User: The target is a rhodanese domain-containing protein from Candidatus Campbellbacteria, or possibly one domain of it: MSEKIKSISAEEFKEKLGSGEFILVDVRAQSEHDQIKIAESIVVDVTSSDFLENLKKLDKSKKYLIYCASGARSGHTLSIMEEEGFAEAYDLDGGIMNYE

The starting design is a 93-residue minibinder: DEEEEEDEKIFRKMKNPAFIKSMLTDMLEFAILRSKDEEEVEELSELKEKLEKSSDEEILKQARSVLRQVSGYKRILRKFRRFIKFLKKLLAQ

Modelled complex:
């Protein structure tokens, strides 16, 4: 596991989100994002048939914060992003469930 | 005190059907990703699709179906223990 690709706490997530350095990605369905979200995000649905195509459109050299409801989908996405060569990505441990 | 504070956060979110739906979707995806049984994956995927199409009024009915389907998955019961605790309280009302 890379030091720059890992799950982080809600406190760390909030700190990084507030820095302005990261692109926020919601890996749930668009319909879920529309009804409840942490903040305005790029939506890349990990369960869609075109997920990998959409993920590959992202600039792999940028910094990403990814989330879902509990961390299950985002943790899976994090593994794929590591395999795809993303430079830096963190998912929210516990997802929206643990986030204020 | 930390456990009580976290419980309050989950409890407040349980009032929103969208949160419940999103959490149930995570539970199903967790099970699908770990299943080695093609028939089981198909059943979980069908339940996920039905859940995605459900209205707010149908969410609690779908929650019962999801809990029934995942009741034998030790890892799911452990990972989602706190959510399931509050979901069962909600369903008992």
């Amino acid at each position: 596991m890379s030091e720059k690709i890992k799950s982080i706490s809600a406190e760390e997530f909030k700190e990084k989100l507030g820095s302005g350095e990261f692109i926020l990605v919601d890996v749930r369905a668009q319909s879920e994002h529309d009804q409840i979200k942490i903040a305005e995000s790029i939506v890349v649905d990990v369960t869609s048939s075109d997920f990998l195509e959409n993920l590959k459109k992202l600039d792999k050299s940028k910094k990403y914060l990814i989330y879902c409801a509990s961390g299950a989908r985002s943790g899976h996405t994090l593994s794929i992003m590591e395999e795809e060569g993303f430079a830096e990505a963190y998912d929210l441990d516990g997802g929206i469930m643990n986030y204020e | 005190d930390e456990e009580e504070e976290e419980d309050e956060k989950i409890f407040r979110k349980m009032k929103n059907p969208a949160f419940i739906k999103s959490m149930l979707t995570d539970m199903l995806e967790f099970a699908i990703l770990r299943s080695k049984d093609e028939e089981e994956v198909e059943e979980l995927s069908e339940l996920k699709e039905k859940l995605e199409k459900s209205s707010d009024e149908e969410i609690l009915k779908q929650a019962r179906s999801v809990l029934r389907q995942v009741s034998g998955y030790k890892r799911i019961l452990r990972k989602f223990r706190r959510f399931i605790k509050f979901l069962k309280k909600l369903l008992a009302q």

How does it sit on the target?

Advisor: All structures and binding outcomes here are computed, not measured. The binder's second helix lies across the target, from Gln35 and Ile36, past the Ala69–Ser70 loop, to Arg73 and His76. Its first helix meets the target around Met97 and Glu100, and its fifth touches target Ser70 and Ala72. Each design is built on and compared with the best so far, called the reference.

User: What does F83M do? In the fifth helix, Phe83 only grazes target Met97.

Advisor: Predicted affinity is much lower, and no reliable bound arrangement emerges. So faint a contact doesn't explain the loss; the ring may support the binder's own fold.

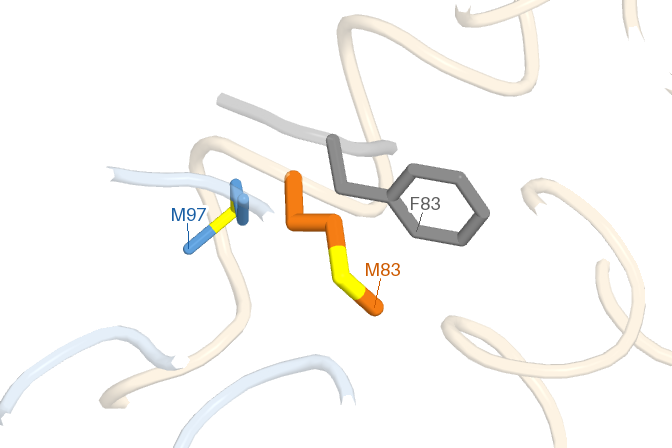
F83M overlaid on the reference pose near target Met97, with the old side chain gray, the new one orange and target residues blue. Only one of the repeated predictions is pictured each time, with dashes for its possible hydrogen bonds; a bond that most other predictions lack is treated as absent in the text.

User: And F80L? Phe80, on the same helix, rests against target Ser70.

Advisor: The modelled interface deteriorates sharply, leaving the binder's placement uncertain. Leucine is also hydrophobic, but probably cannot fill the space of the flat ring.

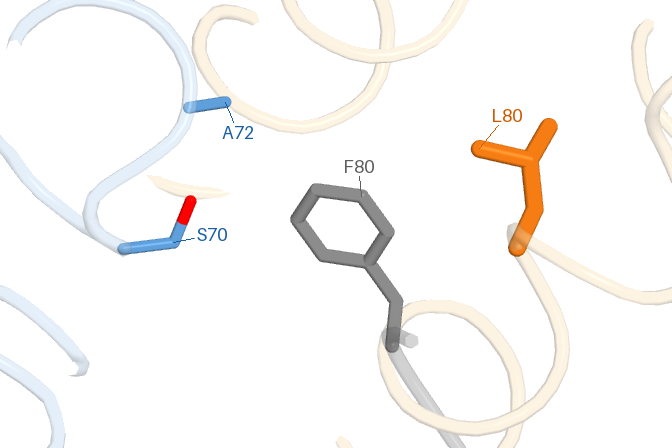
F80L overlaid on the reference pose, beside target Ser70 and Ala72.

User: What about S22E? Ser22, in the second helix, hydrogen-bonds to target Arg28, Glu32 and Arg73.

Advisor: This swap is predicted to destabilize the complex severely, with no dependable pose. Glutamate might seem to suit the arginines, but it is probably too long for this site and repelled by target Glu32.

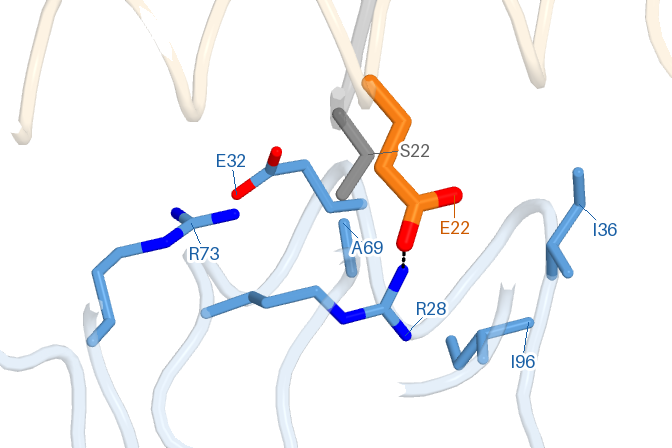
S22E among target residues including Arg28, Glu32 and Arg73.

User: How does A18F fare? Ala18, a turn earlier, sits against target Gln35 and Ile36.

Advisor: Predicted affinity decreases greatly, and the binder finds no clear position. A bulky ring in place of a methyl group likely holds the helix away from the target.

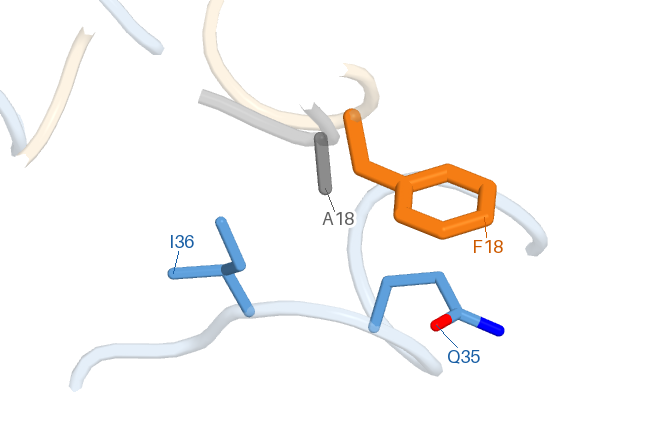
A18F beside target Gln35 and Ile36.

User: Further along that helix, Glu29 touches target Thr47 and Arg73. What happens with E29L?

Advisor: It is predicted to diminish binding considerably. Leu29 touches the same residues, and binder Lys13 gains a salt bridge to target Glu100. Possibly leucine gives up a favorable charge near the arginine without reaching any new surface in return.

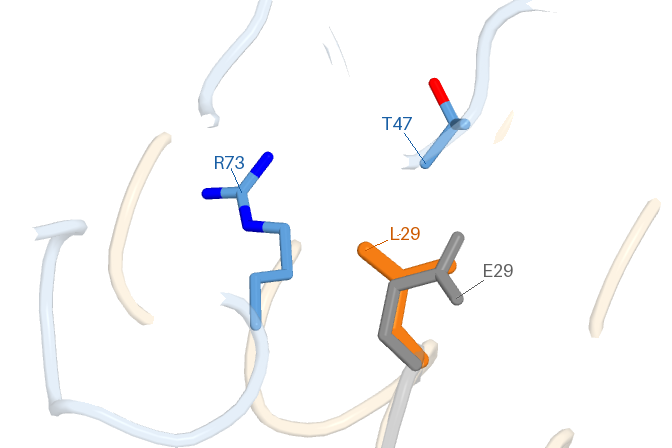
E29L with target Thr47 and Arg73.

User: And F30Y next door, where Phe30 leans on target Ala72?

Advisor: Predicted affinity is far lower, with no trustworthy pose. Tyrosine adds only a hydroxyl, which may be crowded or buried without a hydrogen-bond partner.

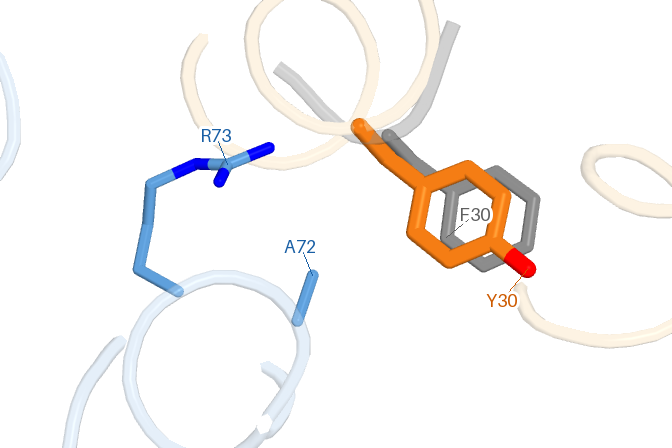
F30Y near target Ala72 and Arg73.

User: What of F19L+S22E+T25N+K79L? On the target, Phe19 contacts Ile96 and Met97, Ser22 makes its hydrogen bonds, Thr25 touches Arg73, and Lys79 meets Ala72.

Advisor: The modelled interface deteriorates badly, and the binder cannot be placed with confidence. S22E was damaging alone and could be enough, so the other swaps can't be judged.

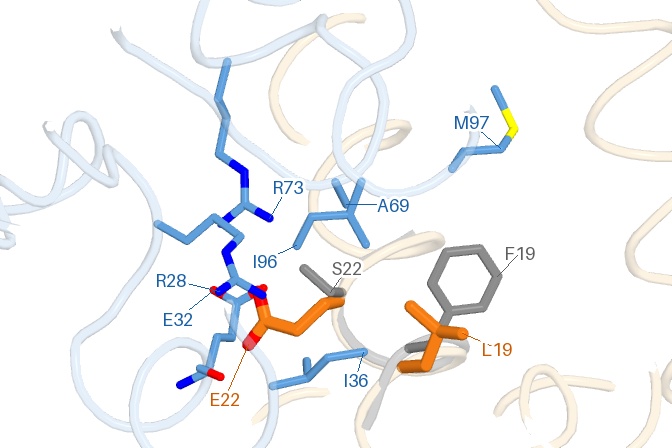
S22E and F19L overlaid on the reference pose, with target residues including Arg28, Glu32, Arg73 and Met97.

User: What about T25I alone, at that second-helix contact with target Arg73?

Advisor: Predicted affinity increases, and this design replaces the start as the reference. Ile25 keeps that contact and also reaches target Glu32. Its larger nonpolar side chain probably covers the carbon stems of both charged residues.

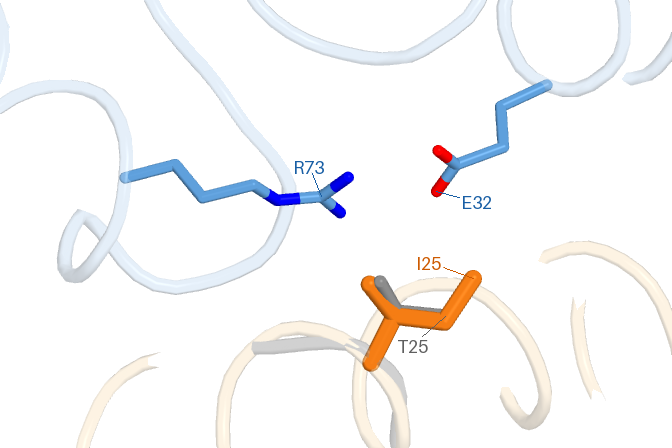
T25I with target Glu32 and Arg73.

User: How about I10L+R12Q+L33K+F83L? Ile10 now brushes target Met97, Arg12 forms a salt bridge with target Glu100, Leu33 lies against target His76, and Phe83 has no lasting contact.

Advisor: Together they are predicted to destabilize the complex greatly, and no convincing pose remains. Losing the salt bridge or putting a charge against the histidine could contribute, but the effects can't be separated.

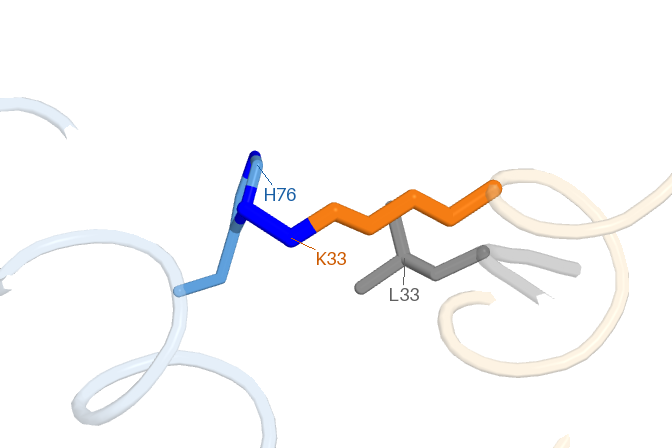
L33K beside target His76.

User: And K13V? In the first helix, Lys13 lies along target Ile96 and Met97 and pairs with target Glu100.

Advisor: Predicted affinity decreases steeply, with the binding geometry unresolved. Lysine offers a long carbon chain for packing and a charged tip, and short, branched valine likely replaces neither.

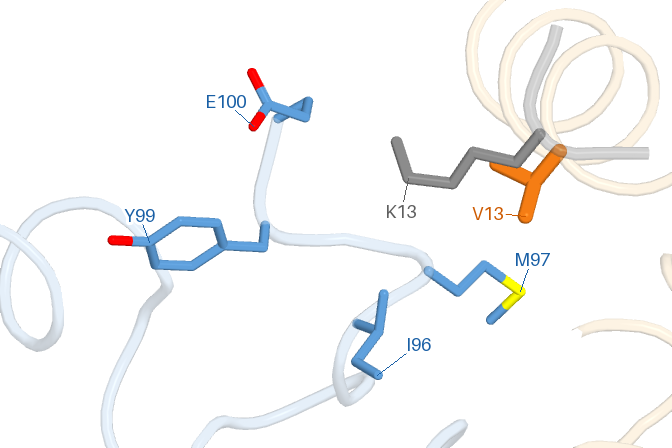
K13V with target Ile96, Met97, Tyr99 and Glu100.

User: What does S45D do? Ser45, in the third helix, has no consistent target contact.

Advisor: Predicted affinity is essentially unchanged, so the reference stays. Asp45 has no steady partner either, which presumably makes its charge easy to tolerate.

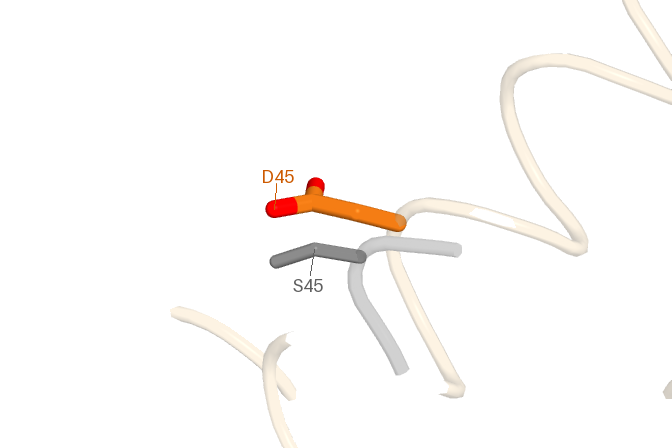
S45D, with no target residue close enough to show.

User: What about A18Q, where alanine meets target Gln35 and Ile36?

Advisor: The swap is predicted to diminish binding strongly. Gln18 still touches both residues, so lost contacts don't explain it. Taken with A18F, it suggests there is little room here for a larger side chain, whether polar or aromatic.

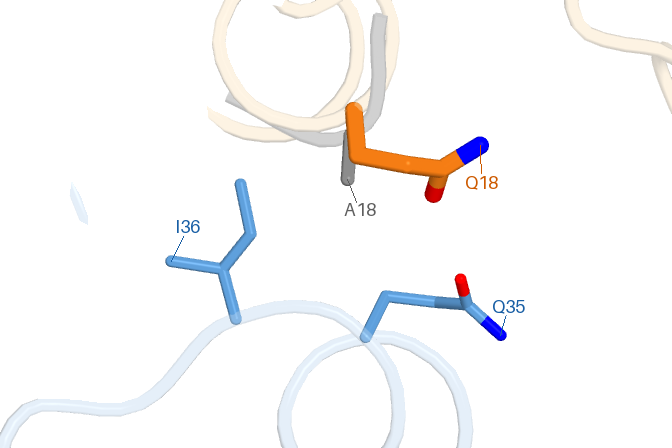
A18Q against target Gln35 and Ile36.

User: And M23L? Met23, in the middle of the second helix, nestles against target Ala69, Ser70 and Met97.

Advisor: Predicted affinity is much lower. Leu23 keeps those partners, but binder Lys13 loses touch with target Met97. Branched leucine may fit less closely than flexible methionine and disturb the neighboring packing.

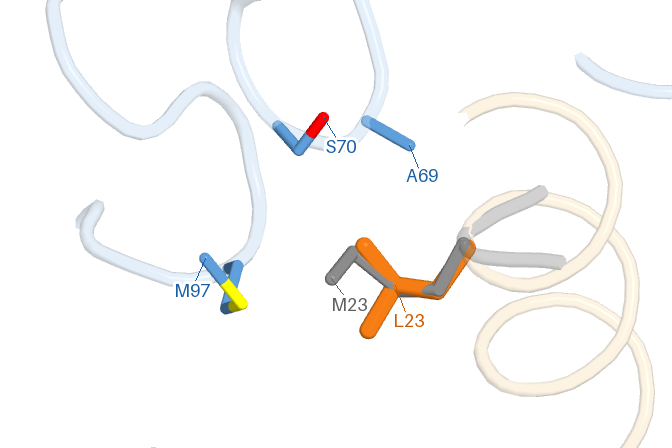
M23L with target Ala69, Ser70 and Met97.

User: How does E29F do, replacing the glutamate beside target Thr47 and Arg73?

Advisor: The modelled interface improves, making this the reference, with T25I retained. Phe29 keeps both contacts and adds target Val46, Ala72 and His76, though binder Asp26 no longer rests on target Ala69. The broad ring seems to span a patch that leucine could not, which may outweigh the lost charge.

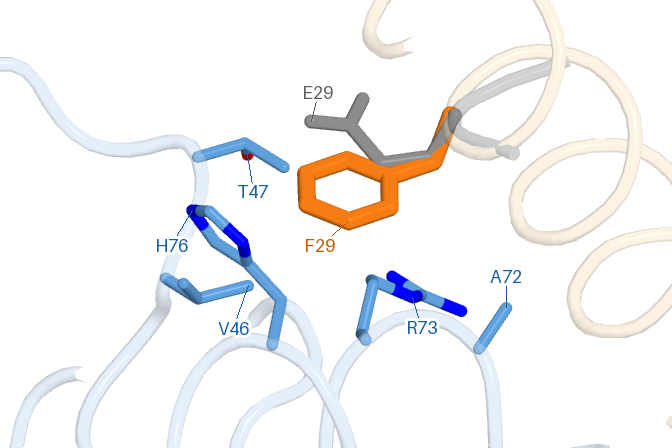
E29F among target Val46, Thr47, Ala72, Arg73 and His76.

User: What about R12Y+F19D+S22A+M23S? On the target, Arg12 now skims Glu100, Phe19 covers Ile96 and Met97, Ser22 bonds to Arg28, Glu32 and Arg73, and Met23 meets Ala69, Ser70 and Met97.

Advisor: Predicted affinity decreases drastically, and there is no credible pose. Removing the serine hydroxyl and two large hydrophobic side chains probably strips the center of the interface, though no single swap can be blamed.

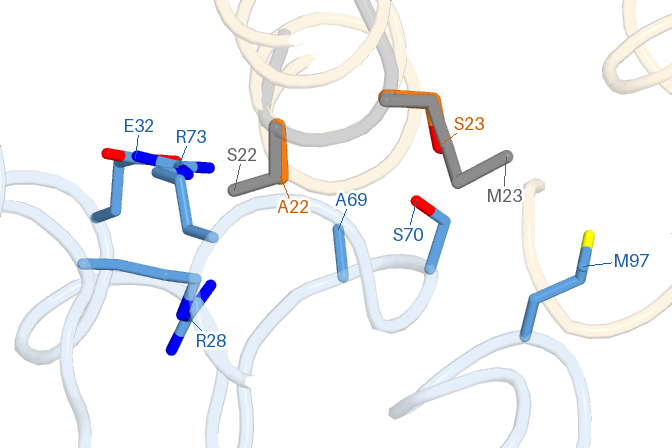
S22A and M23S overlaid on the reference pose, with target residues including Arg28, Glu32, Ser70 and Met97.

User: And M23F alone, at the contact with target Ala69, Ser70 and Met97?

Advisor: Predicted affinity is lower. Phe23 loses target Ala69, binder Lys13 loses target Ile96 and Tyr99, and binder Asp26 loses its packing against target Ser70. New contacts form from binder Met14 to target Met97 and from binder Glu52 to target Ala29 and Ser31. The rigid ring apparently shifts the binder, again suggesting that methionine's shape matters.

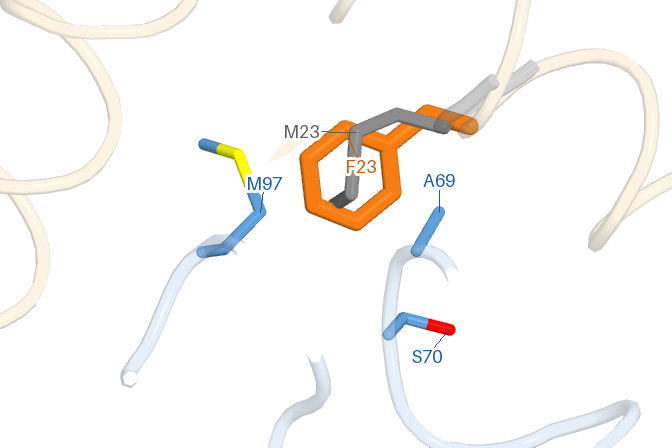
M23F near target Ala69, Ser70 and Met97.

User: What happens with E8R+K21R+E52K+K79R? Glu8 has no steady contact. The others only graze the target: Lys21 at Gln35, Glu52 at Ser31 and Thr47, and Lys79 at Ser70.

Advisor: The combination is predicted to boost binding and becomes the reference. Hydrogen bonds form from Arg21 to target Gln35, from third-helix Lys52 to target Thr47, and from Arg79 to the backbone of target Ser70. Arg8 finds no regular partner, and binder Phe80 loses its contact with target Ser70. Long hydrogen-bond donors plausibly suit these polar edges, but the credit belongs to the set.

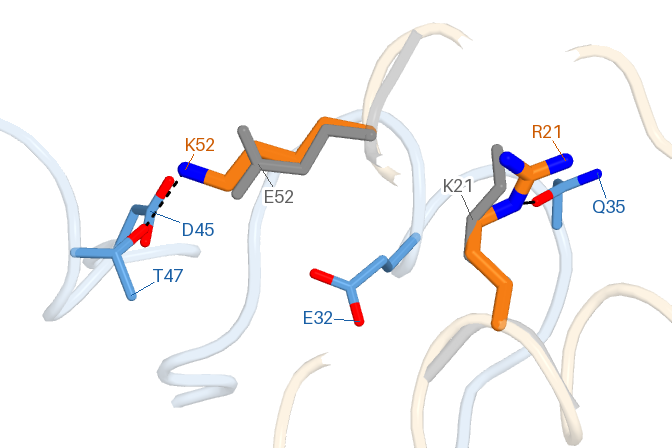
E52K and K21R with target Glu32, Gln35, Asp45 and Thr47.

User: And D56N? Asp56, in the fourth helix, hydrogen-bonds to target Gln35.

Advisor: Predicted affinity stays about level, and the reference keeps aspartate. Asn56 makes only glancing contact with that glutamine, suggesting the bond contributes little.

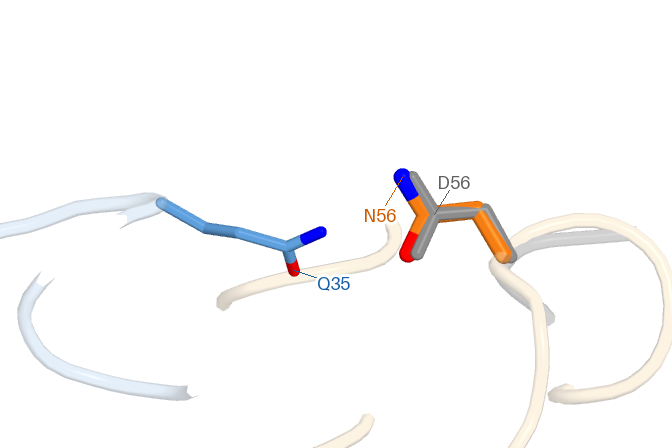
D56N beside target Gln35.

User: How about E6D+R12Q+R21N+F29W? Glu6 has no stable contact, Arg12 brushes target Glu100, Arg21 bonds to target Gln35, and Phe29 covers the patch around target Thr47 and Arg73.

Advisor: The modelled interface deteriorates markedly. Trp29 keeps the ring's partners and Asp6 grazes target Asn98, while Gln12 and Asn21 make no lasting contact. Binder Phe80 regains target Ser70, but binder Lys9, Lys13 and Asp56 lose contacts with target Glu100, Ile96 and Gln35, respectively. The lost bonds or the bulkier ring may be responsible; this design can't distinguish them.

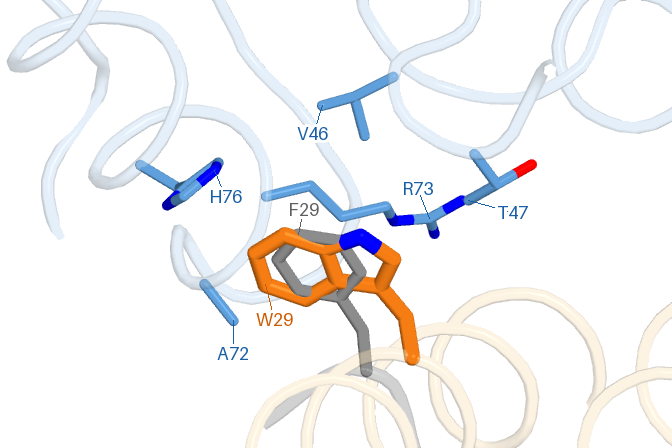
F29W among target Val46, Thr47, Ala72, Arg73 and His76.

User: Which design is best overall?

Advisor: The one carrying E8R+K21R+T25I+E29F+E52K+K79R has a confidently modelled interface and much higher predicted affinity than the start. Its sequence is: DEEEEEDRKIFRKMKNPAFIRSMLIDMLFFAILRSKDEEEVEELSELKEKLKKSSDEEILKQARSVLRQVSGYKRILRRFRRFIKFLKKLLAQ

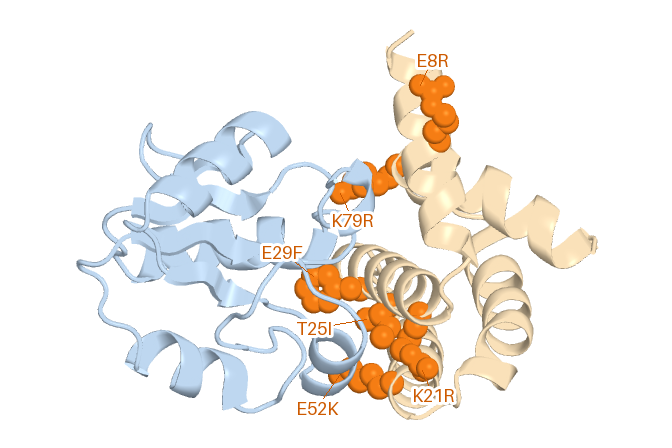
The final complex, with the target pale blue, the binder pale orange and side chains that differ from the start as orange spheres.

User: What does this target want from a binder?

Advisor: The predictions favor a closely fitted second helix. It has small Ala18 against target Gln35 and Ile36, short polar Ser22 bonding to target Arg28 and Glu32, and flexible Met23 against target Ala69, Ser70 and Met97. Nonpolar Ile25 lies over target Glu32 and Arg73, and aromatic Phe29 stretches from target Val46 to His76. Binder Phe19 covers target Met97 and binder Asp26 pairs with target Arg73, though neither was changed alone.

Around that helix, they favor long Lys13 beside target Ile96 and Met97 and, as a group, hydrogen-bond donors at binder positions 21, 52 and 79.

They disfavor larger side chains at binder position 18, glutamate at 22, leucine or phenylalanine at 23, leucine at 29 and valine at 13. They also favor keeping binder Phe30, Phe80 and Phe83, where even conservative swaps greatly lower predicted affinity despite little direct contact with the target.